User: The target is the bacterial small ribosomal subunit protein uS15: MSITAERKAEVIKDNARDKGDTGSPEVQVAILTDRINTLTEHFKTHRKDNHSRRGLLMMVNKRRSLLDYLRKKDEGRYQALIAKLGLRK

The starting minibinder is: MISKEELIRQFIEDAKTLAILIEFYIEAIEEGEDEEEKEEYEKAMKSTIEILKLLLKMINELDQ

The predicted pose of the binder on its target:
């Protein structure tokens, strides 16, 4: 499963409305979360897709790395990102 | 109120991801995959567990 250019543009547009923010760790985490959820559903019927397994591992680890980076560099942005991912405030 | 429900929903989504990773890890053990392959699954499982902990922290903070 791959994300289309249209869906990626849609995710960027929704997050960028606040600041023109298109490549920040916050945007990358939002994109990764969507892709991880989509790929997780894919595996319910396509368990043997080894290419997609590798993709899942890479995305899960990258999301964690971006969150760790933010926590170490800027606790305020880290808390804002977490709120954005789940709270809509 | 809606925000807490969305956090819970994402927690469930990441729990589904963890379940899949556990199945891959078990399969790797049963098929005799090398240690590097098993470690990759373990790392991904740990990463997902940390996300679950973070989501729980946020959910608990909303109860105040």
């Amino acid at each position: 499963m791959s994300i289309t250019a249209e869906r990626k543009a849609e995710v960027i547009k929704d997050n960028a409305r606040d600041k023109g923010d298109t490549g920040s760790p916050e945007v990358q985490v939002a994109i990764l979360t969507d892709r991880i959820n989509t790929l997780t559903e894919h595996f319910k019927t396509h368990r043997k897709d080894n290419h997609s397994r590798r993709g899942l591992l890479m995305m899960v680890n990258k999301r964690r790395s971006l969150l760790d980076y933010l926590r170490k560099k800027d606790e305020g942005r880290y808390q804002a990102l977490i709120a954005k991912l789940g709270l809509r405030k | 109120m809606i925000s807490k429900e969305e956090l819970i929903r994402q927690f469930i989504e990441d729990a589904k991801t963890l379940a899949i990773l556990i199945e891959f890890y078990i399969e790797a053990i049963e098929e005799g995959e090398d240690e590097e392959e098993k470690e990759e699954y373990e790392k991904a499982m740990k990463s997902t567990i940390e996300i679950l902990k973070l989501l729980l922290k946020m959910i608990n903070e909303l109860d105040q």

Where do they meet?

Advisor: Two binder helices cover a mostly helical target surface, where hydrophobic I36, F43, L56, L57, V60, I82 and L87 lie among basic residues such as R53, R63 and R64. The structures are computed rather than measured, so every effect on binding is a prediction too.

User: Binder I20, in helix 1, rests on target F43, and L54, in helix 2, on target I82. Is I20Y+L54V favourable for binding?

Advisor: It is predicted to be strongly unfavourable. No reliable binding pose emerges. Tyrosine may crowd its site or valine may fall short of its partner, but the effects can't be separated.

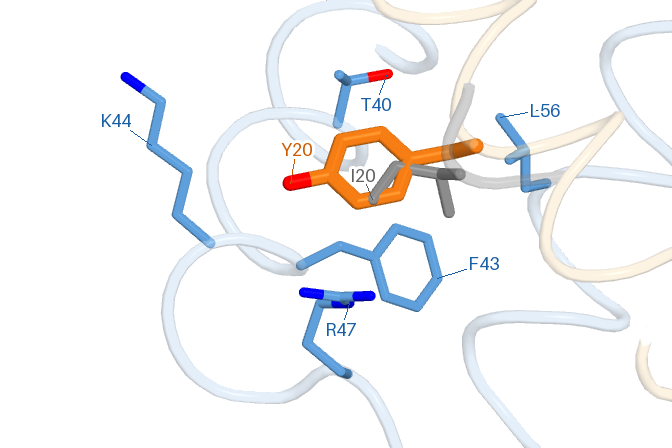
I20Y near target T40 and F43, with the old side chain gray, the new one orange and target residues blue. The close-ups each come from a single predicted structure, whose polar contacts are dashed; only those that persist from model to model count as bonds in the text.

User: Binder F24 lies against target F43 and R53, and binder K43 against target N61. Is I20Y+F24D+K43Q a poorer binder than the start?

Advisor: Yes, it is expected to be far poorer. Its placement is uncertain, possibly because aspartate puts a charge where aromatic rings met.

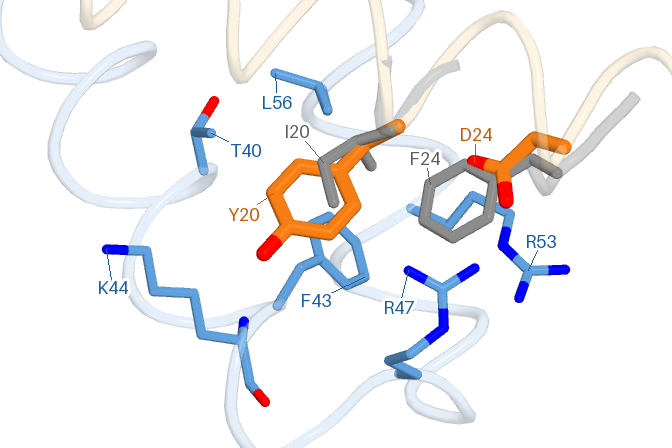
I20Y and F24D beside target F43, R53 and L56.

User: Binder E40 only grazes target R54 and L57. Tell me if I20Y+F24D+E40Q compromises binding.

Advisor: Yes, predicted binding is severely compromised, again without a dependable pose. Suspicion falls on the recurring I20Y and F24D, though neither is isolated.

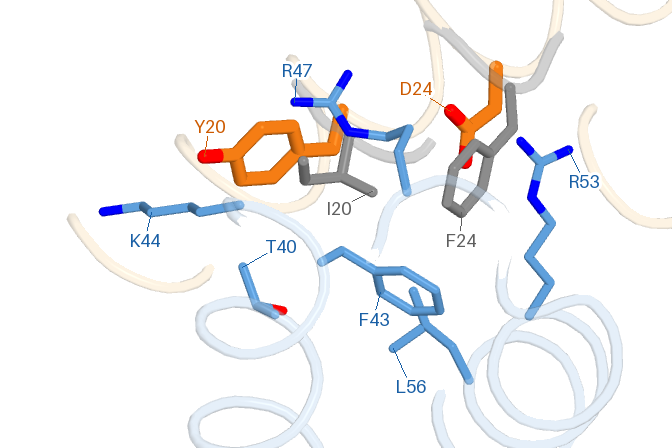
I20Y and F24D overlaid on the earlier pose, near target F43 and R53.

User: Is F24D alone, replacing that ring on target F43, going to bind worse?

Advisor: Yes, much worse in the prediction. This mutation is enough to leave the pose unresolved, probably because short, charged aspartate cannot cover the hydrophobic surface that phenylalanine does.

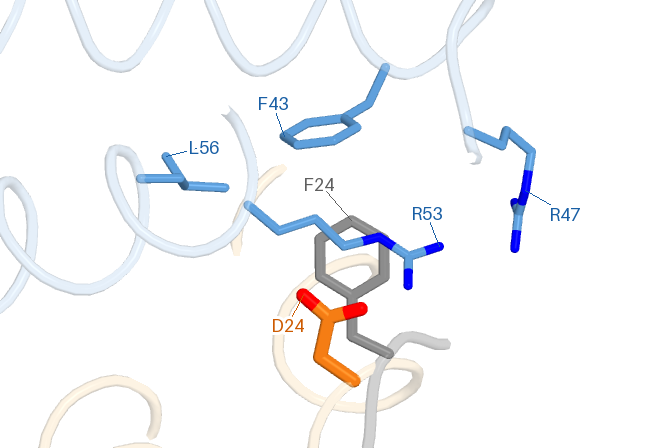
F24D among target F43, R47, R53 and L56.

User: Binder K4 has no lasting target contact, T48 brushes target V60, and I51 leans on target R63. Is K4A+T48V+I51V favourable or unfavourable?

Advisor: Very unfavourable, as computed, so the start remains the best design so far. No clear pose forms. Shortening I51 might loosen the packing, but there are no contacts to confirm that.

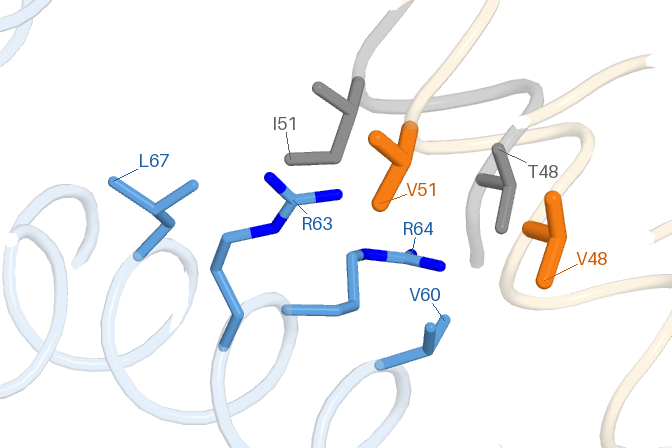
I51V and T48V overlaid on the earlier pose, near target V60 and R63.

User: Near the binder's ends, E6 skims target G86 and L87, and L62 meets that same leucine. Is E6M+L62F a poorer binder?

Advisor: No, it is predicted to be better, and both mutations carry forward. Binder M6 and I2 now nestle against target L87, while F62 has no stable contact and binder S47 leaves target V60. Methionine plausibly suits a leucine neighbour better than glutamate does, though L62F may also contribute.

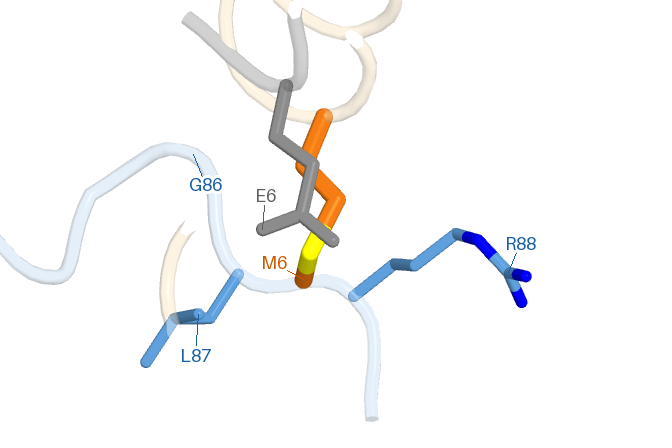
E6M beside target G86, L87 and R88.

User: Binder D14, in helix 1, forms a salt bridge with target R63. Does D14E compromise binding?

Advisor: It doesn't; it strengthens modelled binding and is kept. The bridge persists, and binder L7, Q10 and L21 gain packing with target A83, L85 and V60, respectively. Binder Q10 loses its hydrogen bond to target N37, and binder K43 and A44 lose some packing. The longer side chain may hold the bridge while letting the helix settle differently.

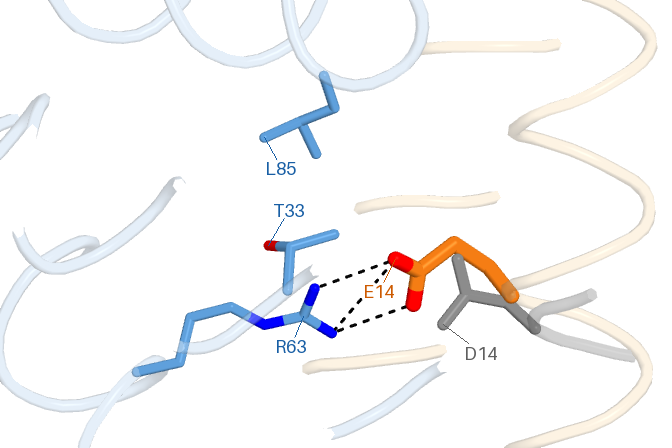
D14E with target T33, R63 and L85.

User: Binder M6 touches target L87, and I20 still meets target F43. Is M6E+I20Y going to bind worse than the best design so far?

Advisor: Yes, it is expected to bind worse. E6 still reaches target L87 and Y20 lies on target T40 and F43, but binder T17 loses its hydrogen bond to T40. Either that loss or a charge beside leucine could be responsible.

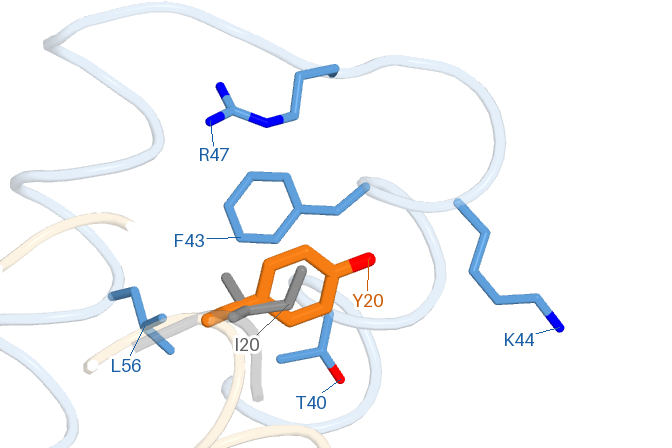
I20Y near target T40, F43 and K44.

User: And is I20Y alone, at that F43 contact, favourable or unfavourable?

Advisor: Neither; it looks neutral in the prediction and isn't adopted. Y20 touches target T40, F43 and R47, perhaps offsetting the hydrogen bond that binder T17 again loses. This points to M6E as the previous mutant's liability.

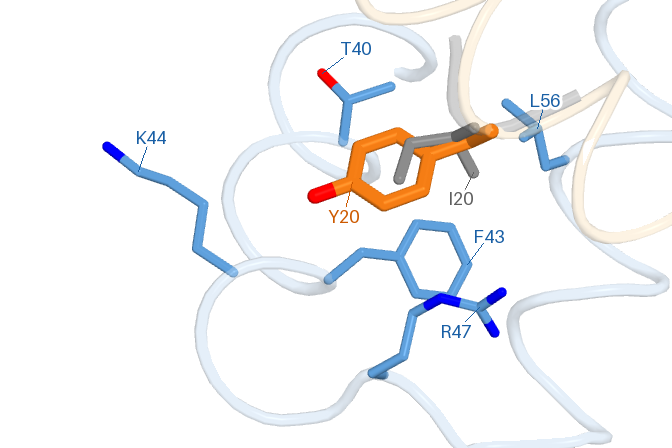
I20Y beside target T40, F43 and R47.

User: In the best design so far, binder E40 rests on target L57 and hydrogen-bonds to target N61, including through backbone. Is E40Q a poorer binder?

Advisor: Yes, far poorer as modelled. Q40 hardly reaches either partner, and binder L21 and F24 lose contact with target V60 and L56. The negative charge may help seat helix 2 on this basic surface.

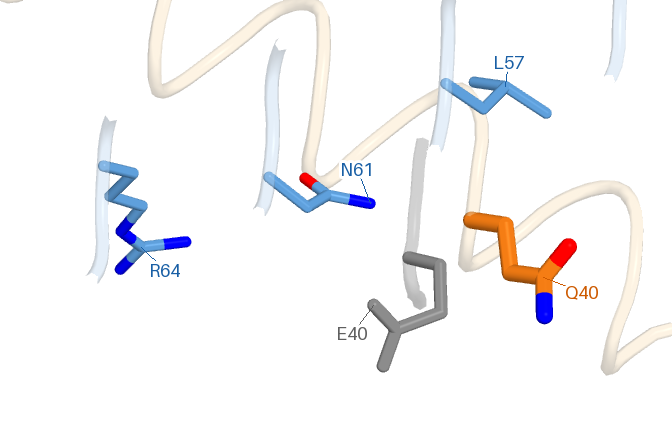
E40Q near target L57, N61 and R64.

User: Binder I2, in the opening loop, touches target A83, while E50 has no steady partner. Tell me if I2V+E40Q+E50K compromises binding.

Advisor: No, predicted binding is intact, though no better, so the mutant is set aside. V2 meets target A83 and K84, K50 sits near the like-charged target R71, and Q40 keeps glutamate's contacts. So the charge at binder position 40 is not essential in every setting. The contacts don't explain how the other mutations compensate.

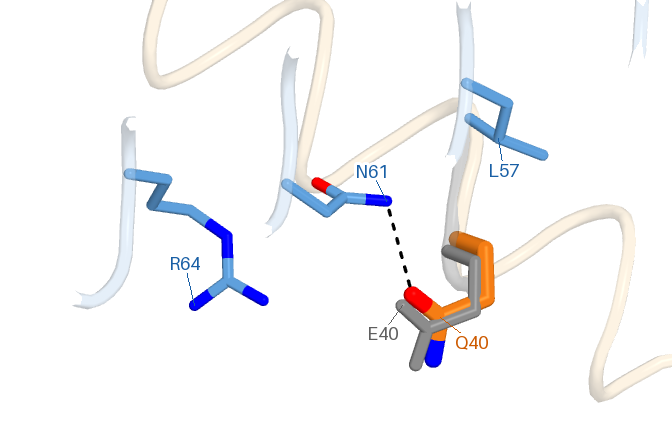
E40Q with target L57, N61 and R64.

User: Binder Q10 lies on target L85 and G86, K16 is near the like-charged target K44, and I20 meets target F43. Will Q10N+K16L+I20Y bind worse?

Advisor: No, it is predicted to bind better, and all three carry forward. N10 hydrogen-bonds to the backbone of target L85, G86 and R88, and binder R9 also bonds to R88's backbone. L16 covers target T40, and Y20 spans target T40, F43 and K48, although binder T17 loses its hydrogen bond. The shorter amide may fit the target's tail, while leucine removes a likely repulsion. No single mutation can take the credit.

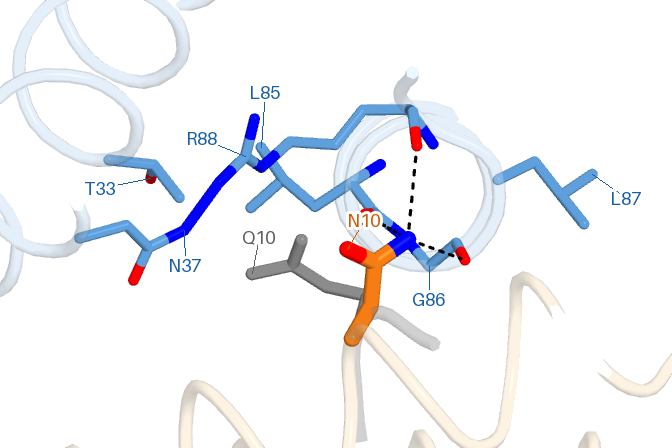
Q10N beside target L85, G86 and R88.

User: Binder E13 touches target N37 near the like-charged target E41. Binder Y41 rests on target L57, and A44 on target V60, with a backbone hydrogen bond to target N61. Is E13S+Y41M+A44R favourable?

Advisor: It is computed to be highly unfavourable, with no trustworthy pose. Arginine may not fit alanine's small space, though the other mutations could also hurt.

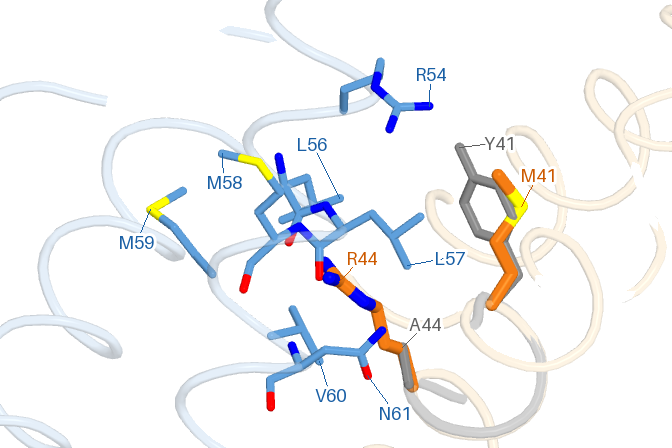
A44R and Y41M overlaid on the earlier pose, near target L57, V60 and N61.

User: Binder N10 holds the target's tail, and F24 now touches target F43, K48, R53 and L56. Is N10Q+F24D a poorer binder?

Advisor: Yes, predicted binding is poorer. Q10 bonds to target N37 instead, and binder R9 releases target R88. D24 bridges to target R47 and touches R53, but leaves F43 and L56. The new salt bridge apparently cannot repay the combined loss of packing and backbone bonds.

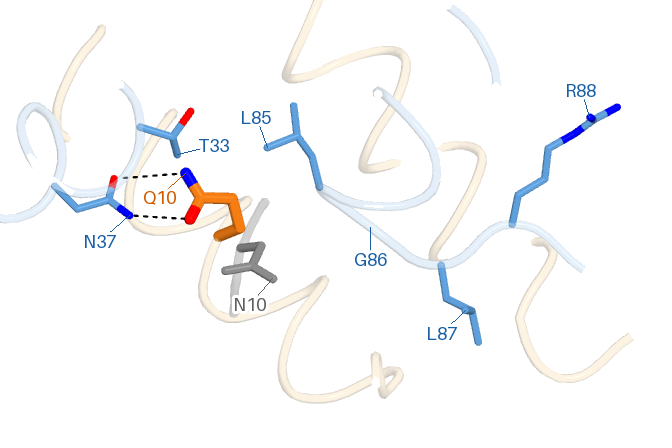
N10Q with target N37, L85, G86 and R88.

User: Binder R9 bonds to the backbone of target R88 and K89, and binder K43 lies against target R64 despite their like charges. Does R9Q+K43Q compromise binding?

Advisor: Yes, modelled binding suffers. Q43 stays on target R64, but Q9 has no stable partner and binder N10 loses its bond to target R88. A looser hold on the tail probably outweighs any relief from repulsion.

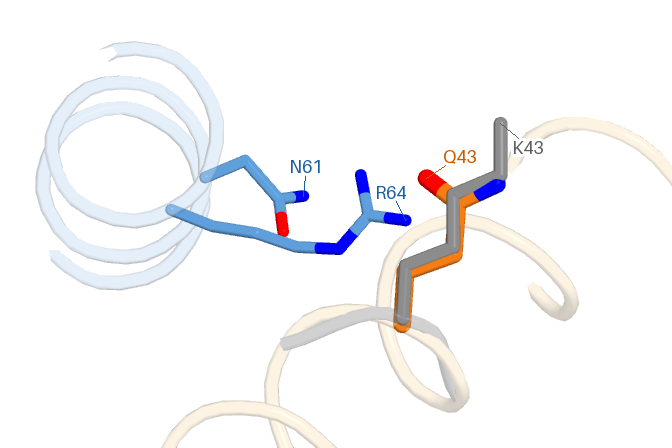
K43Q beside target N61 and R64.

User: Binder E31 forms a salt bridge with target R53, Y41 meets target L57, and S47 touches target R64. Is E31W+Y41I+S47E going to bind worse?

Advisor: Yes, it is expected to bind much worse, and its position on the target is unclear. A lost bridge, reduced aromatic packing or crowding at the serine's site could each contribute.

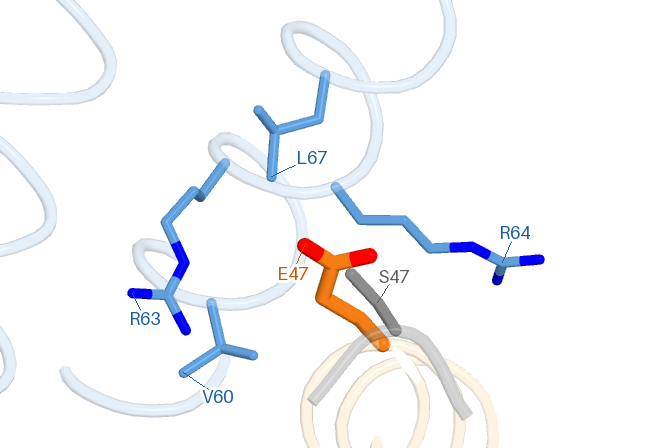
S47E among target V60, R63, R64 and L67.

User: Which design is best overall?

Advisor: The one carrying E6M+Q10N+D14E+K16L+I20Y+L62F, which has a confidently modelled interface and is predicted to bind far better than the start: MISKEMLIRNFIEEALTLAYLIEFYIEAIEEGEDEEEKEEYEKAMKSTIEILKLLLKMINEFDQ

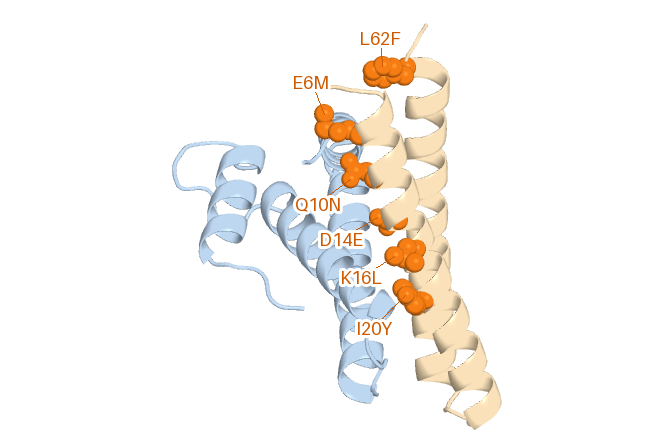
The final complex, with the target pale blue, the binder pale orange and side chains that differ from the start as orange spheres.

User: What does this target want from a binder?

Advisor: The predictions favour a hydrophobic face on binder helix 1: F24 against target F43 and L56, L21 against target L56 and V60, and M6 against target L87. Binder L16 and Y20 extend that face over target T40, though Y20 alone looks neutral.

Around it, they favour acids facing arginines, especially binder E14 with target R63, and hydrogen bonds from binder R9 and N10 to the backbone of the target's tail, although that evidence comes from combined mutations. On helix 2, glutamate is the safer choice at position 40, opposite target N61.

They argue most clearly against aspartate at binder position 24, and also against glutamate at 6. Enlarging binder A44 or S47, replacing Y41, or shortening I51 or L54 looks risky, but each appears only alongside other mutations.